The starting design was a nanobody (VHH) set against a DUF2790 domain-containing protein from Gammaproteobacteria. Every complex described here was modelled, and every binding outcome is a prediction drawn from those models, with nothing measured.

Target sequence: MSLRYLPGLSLLLAATAQAATPVPVYHYGMPVDVARVLQLSEPASDTCEVVLASMVYVDSAGRQHSLQYLKLARVCTDRG

Starting nanobody: DVQLVESGGGLVQPGGSLRLSCAASGFISYRDVMGWFRQAPGKEREFIGAISWSGGFTYYEVSEKGRFTISRDNSKNTLYLQMNSLRPEDTAVYYCAANEVGNIRILYDYWGQGTLVTVSS

In silico complex, binder last:
């Protein structure tokens, strides 16, 4: 076995096995146990529209989750 | 501090109607979204629908389409839920809730104590 080139070929294997699980989007009936919010983010928007926000939170059992959910854009918080 | 108090619950026969009210007191931002939720015995709390402060945005969860109407009267700081064609499965404690950041279905910061609606003959 040649030991000198093994590190270079392992890059191909690392690129193939990335099974990224998308952050789930809230839907009706989904159980959401938020004990503590760690991070909130939303896309910037200059128009009043519904945007897809994100939350990173910890549940009551101490497990961390990420969740996307609909909200009105910050510019949209209407004053009448 | 914001306080929300629901009223208008009671016993009604199947096919009947009720209007629930939610009186808000304390300072509420003009940025708020208010919503209605319910919790039937032995079930998880369920989102019904939401309305923006201006009334220009409303959202209803699909399962209650057509029977429930949300409105608000900002001169009285009051949110309403009109419920028509009531069925026994509508029996629940109904809650109003509010948030000041535009959340629609989740992450409400202020909650009322609830008003009981019983649909039974």
């Amino acid at each position: 076995m040649s030991l000198r080139y093994l590190p270079g070929l392992s890059l191909l294997l690392a690129a193939t096995a990335q099974a990224a699980t998308p952050v789930p989007v809230y839907h009706y009936g989904m159980p959401v146990d938020v004990a503590r919010v760690l991070q909130l983010s939303e896309p910037a928007s200059d128009t009043c529209e519904v945007v897809l926000a994100s939350m990173v939170y910890v549940d009551s059992a101490g497990r961390q989750h990420s969740l996307q959910y609909l909200k009105l854009a910050r510019v949209c918080t209407d004053r009448g | 501090d914001v306080q929300l108090v629901e009223s208008g619950g009671g016993l009604v026969q199947p096919g009947g109607s009720l209007r629930l009210s939610c009186a808000a007191s304390g300072f509420i931002s003009y940025r708020d979204v208010m919503g209605w939720f319910r919790q039937a015995p032995g079930k998880e709390r369920e989102f019904i629908g939401a309305i923006s402060w201006s009334g220009g945005f409303t959202y209803y969860e699909v399962s209650e389409k057509g029977r429930f109407t949300i409105s608000r009267d900002n001169s009285k700081n009051t949110l309403y839920l009109q419920m028509n064609s009531l069925r026994p499965e509508d029996t629940a404690v109904y809650y109003c809730a509010a948030n000041e950041v535009g959340n629609i279905r989740i992450l409400y910061d202020y909650w009322g104590q609830g008003t009981l609606v019983t649909v039974s003959s």

Numbering runs sequentially along each chain and follows no antibody scheme. The binder's CDR3 lay along the target strand from Y69 to L72, also reaching target Y26, V50 and M55. CDR1 and CDR2 met the target's C-terminal end, with binder F57 resting on target V50 and L72, while framework residues E46 and E61 touched target Y28. Each variant was built on the incumbent, meaning the best design so far, and compared with it.

The first swap was S54->R in CDR2, where the serine only grazed target G80. The variant came out about level in the prediction and was not kept. The arginine lay against target R79, and the like charges may have cancelled any benefit from the added contact.

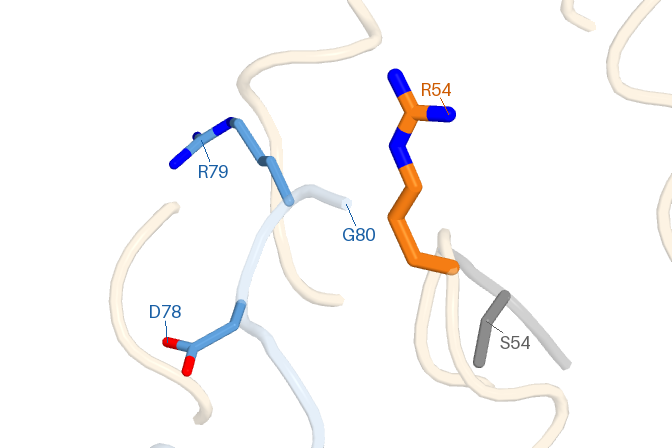
S54->R near target D78, R79 and G80, with the old side chain in gray, the new one in orange and target residues in blue. Throughout, dashed lines are the polar contacts of just the one model drawn; a bond that most other predictions lack is treated as absent in the text.

In CDR1, Y30->N replaced a tyrosine that rested on target R79. The prediction hardly moved. Asparagine only brushed target T77 and D78, which suggests that the ring contributed little in the starting design.

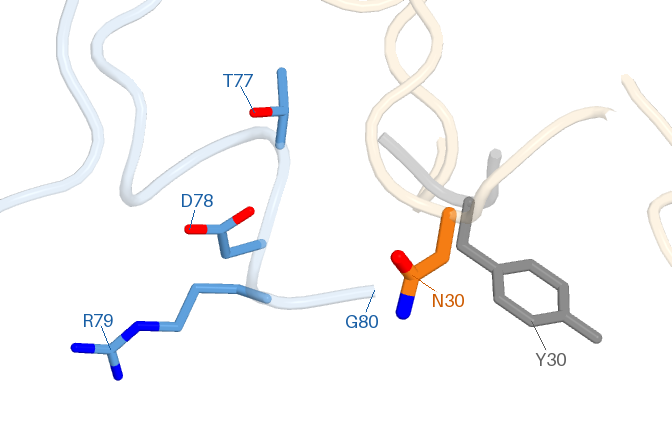
Y30->N beside target T77, D78, R79 and G80.

L107->W enlarged a CDR3 leucine that sat against target M55 and Y69. This variant came out far behind, and the model could not place it reliably. Tryptophan is hydrophobic too, but its rigid double ring probably needed more room than this patch offered.

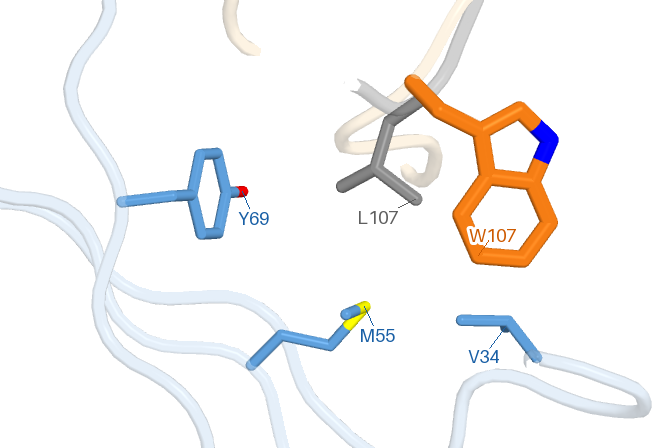
L107->W with target V34, M55 and Y69.

Binder I104, also in CDR3, contacted target V50, L70 and K71 before the swap I104->T. The result fell far behind in the prediction, with no dependable binding pose. Threonine keeps the branched shape but is smaller and carries a hydroxyl, likely a poor trade on a largely nonpolar surface.

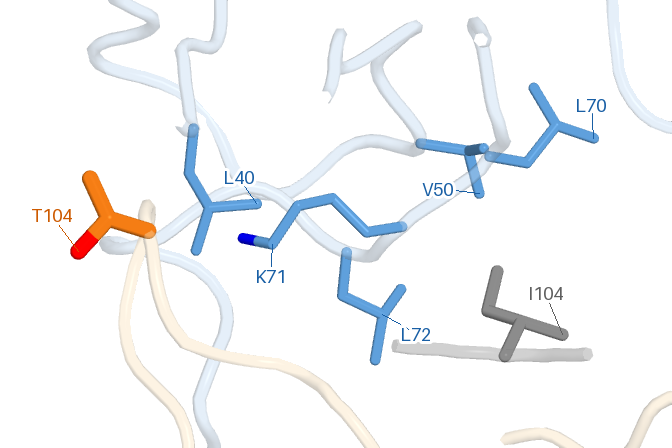
I104->T among target V50, L70, K71 and L72.

Y30->P exchanged the CDR1 ring on target R79 for a proline. It finished roughly even with the incumbent, which stayed in place. Proline made only glancing contact with target T77, so at this stage the loop seemed to tolerate both losing the ring and stiffening its backbone.

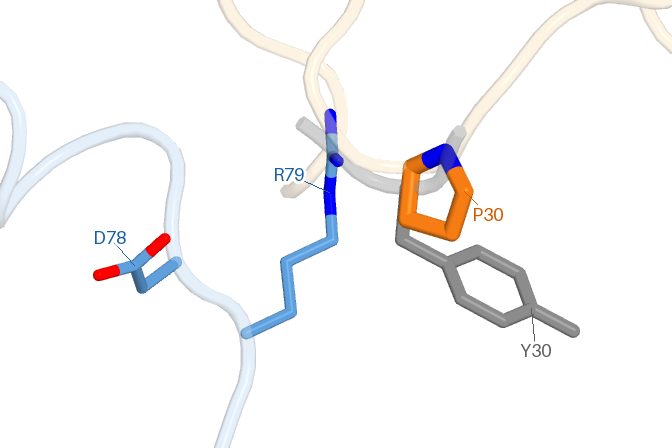
Y30->P near target D78 and R79.

N103->Y put an aromatic ring in CDR3 where asparagine had lightly touched target Y69 and K71. The prediction put it behind. No trustworthy pose emerged, so crowding against the target strand is only a plausible explanation.

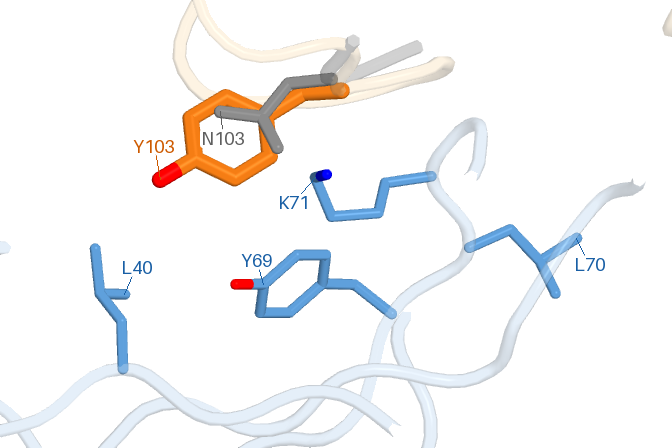
N103->Y alongside target L40, Y69, L70 and K71.

D32->T removed a negative charge from a CDR1 position with no consistent target contact. The variant came out neither ahead nor behind and was set aside. Threonine also stayed clear of the target, and although binder Y30 picked up target T77 and D78, those contacts brought no evident advantage.

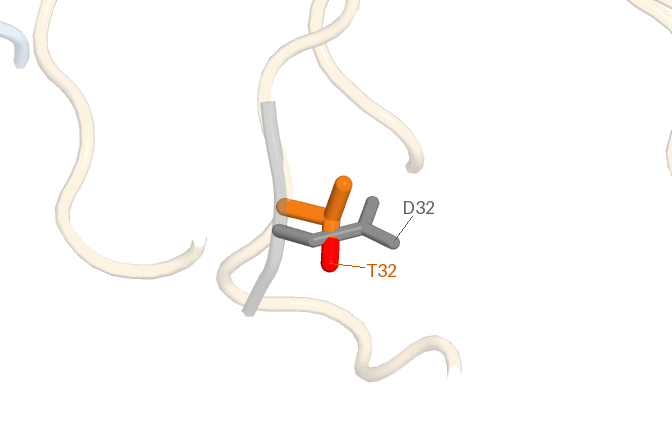
D32->T, with no target residue close enough to be drawn.

G102->E changed the CDR3 glycine whose backbone hydrogen-bonded to the backbone of target L72. It landed far behind, and its position on the target was uncertain. Glycine allows a close approach and backbone angles that other residues find costly, and glutamate may have compromised either.

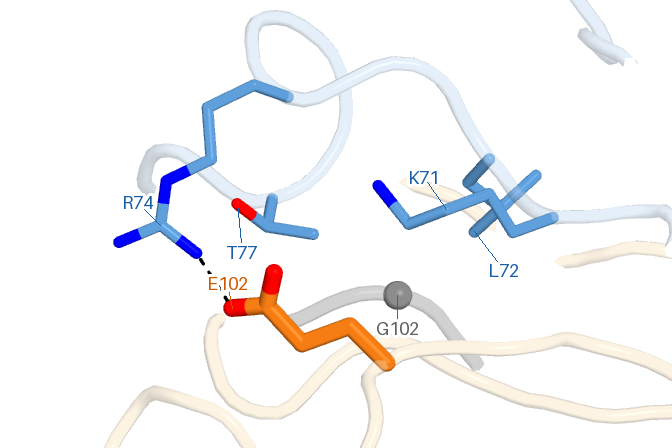
G102->E near target K71, L72, R74 and T77.

N103->S shortened the asparagine that skimmed target Y69 and K71. This variant came out ahead in the prediction and became the incumbent. Serine settled against target Y69, and binder L107 gained contact with target V34. A smaller side chain probably let CDR3 sit closer, which would also fit the setback with tyrosine here.

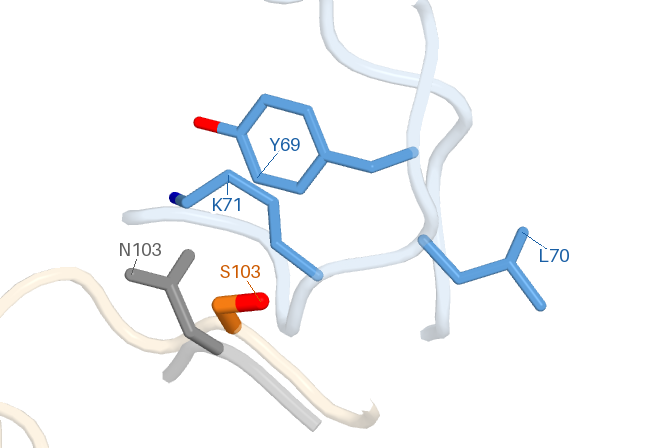
N103->S beside target Y69, L70 and K71.

With S103 carried forward, I106->V trimmed a CDR3 isoleucine lying against target Y26 and Y69. The variant trailed the incumbent and gave no reliable pose. Valine is just one carbon smaller, but that extra reach may be needed to meet both aromatic rings.

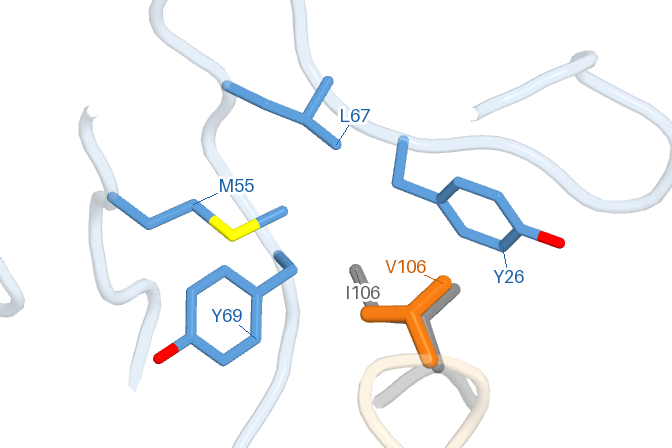
I106->V with target Y26, M55, L67 and Y69.

I104->L moved the branch point of a residue that touched target V50, L70 and K71 and shared a backbone hydrogen bond with L70. The prediction placed it ahead, so L104 joined S103 in the incumbent. Leucine kept all of those interactions and also reached target L72. Since the two side chains are equal in size and similarly hydrophobic, shape is the likely reason.

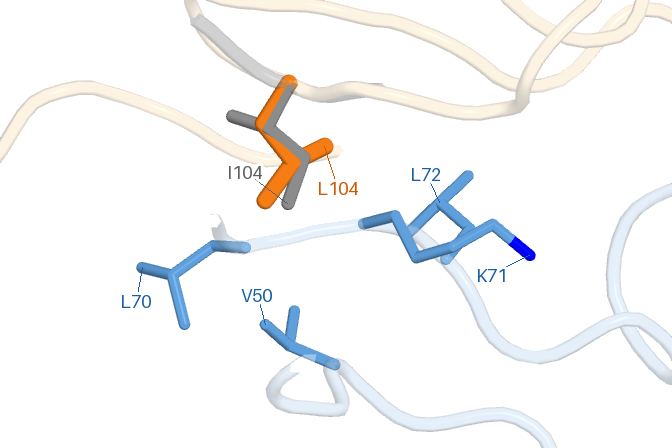
I104->L against target V50, L70, K71 and L72.

Next door, R105->T replaced an arginine that leaned on target Y26. This one came out behind. Threonine still touched Y26, and framework E46 and F47 made new contacts with target Y28, but binder V101 lost its contact with target Y69. The binder may have shifted at the expense of CDR3, and threonine cannot offer an aromatic ring the flat, positively charged group that arginine can.

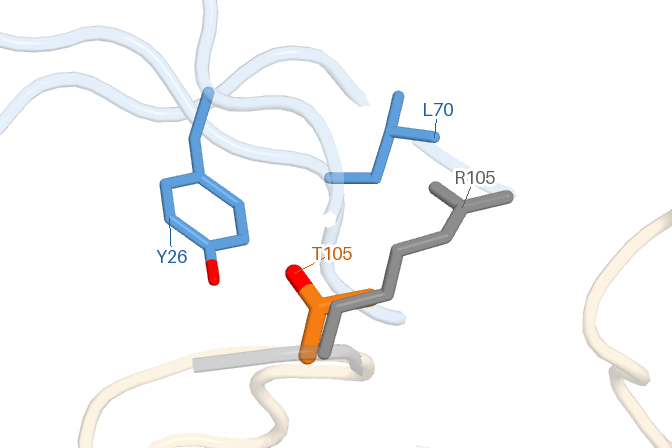
R105->T near target Y26 and L70.

L104->M altered the leucine now covering target V50, L70, K71 and L72. It dropped far behind in the prediction, with no convincing placement on the target. Methionine is unbranched and more flexible, so it may have filled the site less snugly. Together with the threonine result, this suggests that the position needs both nonpolar character and a particular shape.

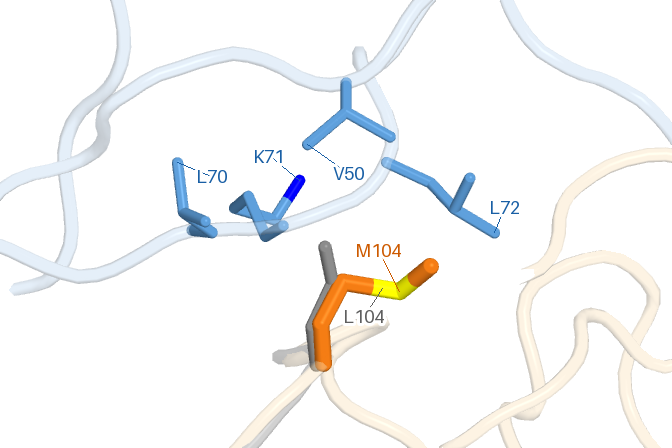
L104->M among target V50, L70, K71 and L72.

In CDR2, G55->I added a side chain where the binder's glycine had made no lasting contact with the target. The variant came out ahead and took over as incumbent. Isoleucine nestled against target C48 and C76, binder S52 gained a hydrogen bond to the C76 backbone, and binder Y30 reached target D78, although binder F57 let go of target V50. Covering the nonpolar cysteines probably helped seat CDR1 and CDR2 against the target's C-terminal stretch.

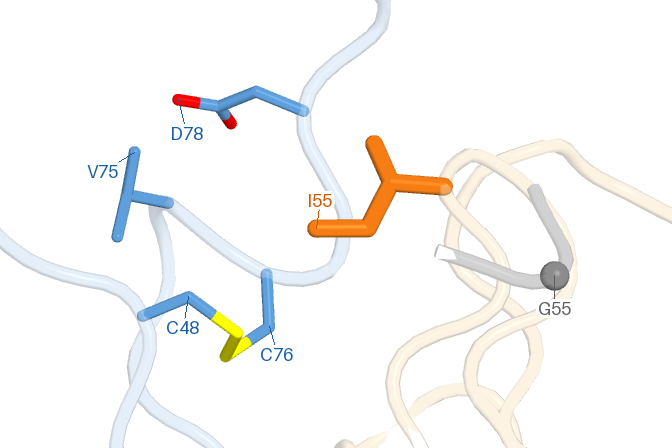
G55->I with target C48, V75, C76 and D78.

On that background, Y30->S removed a tyrosine that now lay across target D78 and R79. The prediction left it behind the incumbent. Serine made only faint contact with target T77. Losing the ring had cost little earlier, so it may have become more useful once the neighbouring contacts changed, though serine itself was never tried in the starting design.

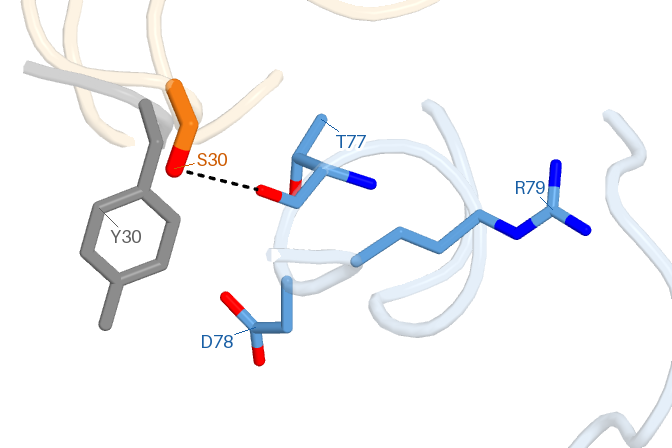
Y30->S beside target T77, D78 and R79.

Y30->P was then repeated, this time replacing the tyrosine on target D78 and R79. It came out far behind, and the model found no settled pose. The same swap had been neutral in the starting design, so its effect depended on the rest of the binder. A more closely seated CDR1 may have had less freedom to accommodate proline, but the comparison does not show which of the intervening swaps was responsible.

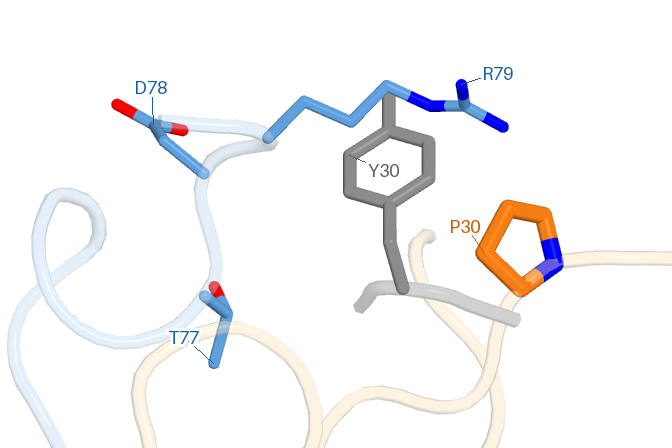
Y30->P with target T77, D78 and R79.

I55->V shortened the binder isoleucine that spanned target C48 and C76. The variant finished behind in the prediction. Valine kept C76 but not C48, and hydrogen bonds from binder S52 and S54 to the backbone of target C76 and D78, respectively, were lost. Binder Y30 gained target T77 and binder F57 regained target V50, apparently without making up the difference. Isoleucine's extra reach seems to have helped hold CDR2 in position.

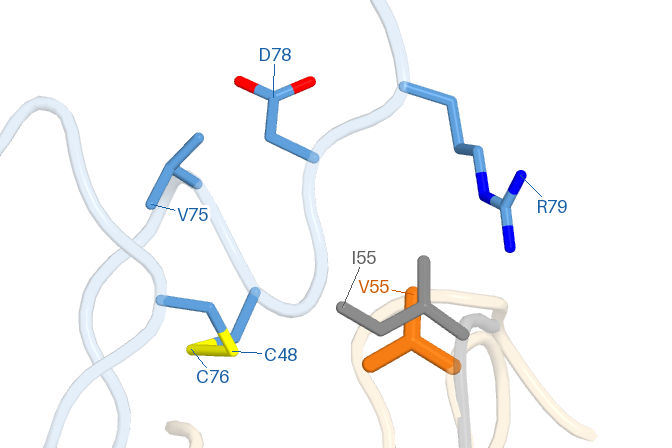
I55->V near target C48, V75, C76, D78 and R79.

The best design overall carried G55->I, N103->S and I104->L. It came out far ahead of the start in the prediction, although its modelled interface was only moderately confident.

Final nanobody: DVQLVESGGGLVQPGGSLRLSCAASGFISYRDVMGWFRQAPGKEREFIGAISWSIGFTYYEVSEKGRFTISRDNSKNTLYLQMNSLRPEDTAVYYCAANEVGSLRILYDYWGQGTLVTVSS

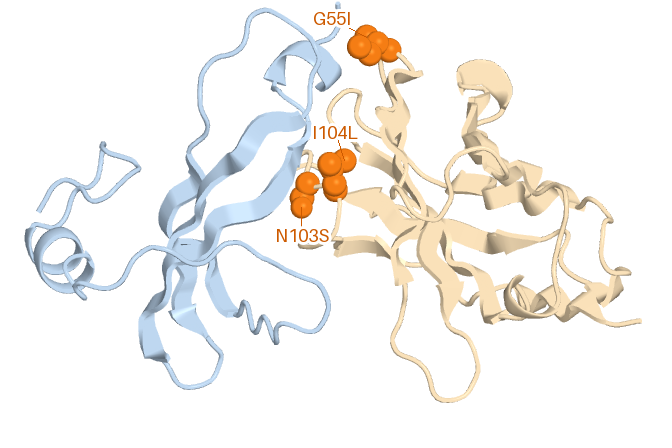
The whole final complex, with the target in pale blue, the binder in pale orange and the side chains that differ from the start as orange spheres.

Against this target, the predictions favor a CDR3 fitted closely to the strand from Y69 to L72. On the binder, that means glycine at 102 and leucine at 104, hydrogen-bonded backbone to backbone with target L72 and L70, and a small serine between them. They also favor arginine at 105 on target Y26, isoleucine at 106 on target Y26 and Y69, and leucine at 107 on target V34, M55 and Y69.

At the target's C-terminal end, they favor isoleucine at binder position 55 to cover target C48 and C76, with binder S52 and S54 supplying hydrogen bonds to the target backbone. In that setting, binder position 30 does best with its tyrosine on target D78 and R79. The changes predicted to weaken binding, and so the ones to avoid, are added bulk at binder positions 102, 103 and 107, a polar or flexible side chain at 104, shorter side chains at 55, 105 and 106, and serine or proline at 30 once the rest of this interface is in place.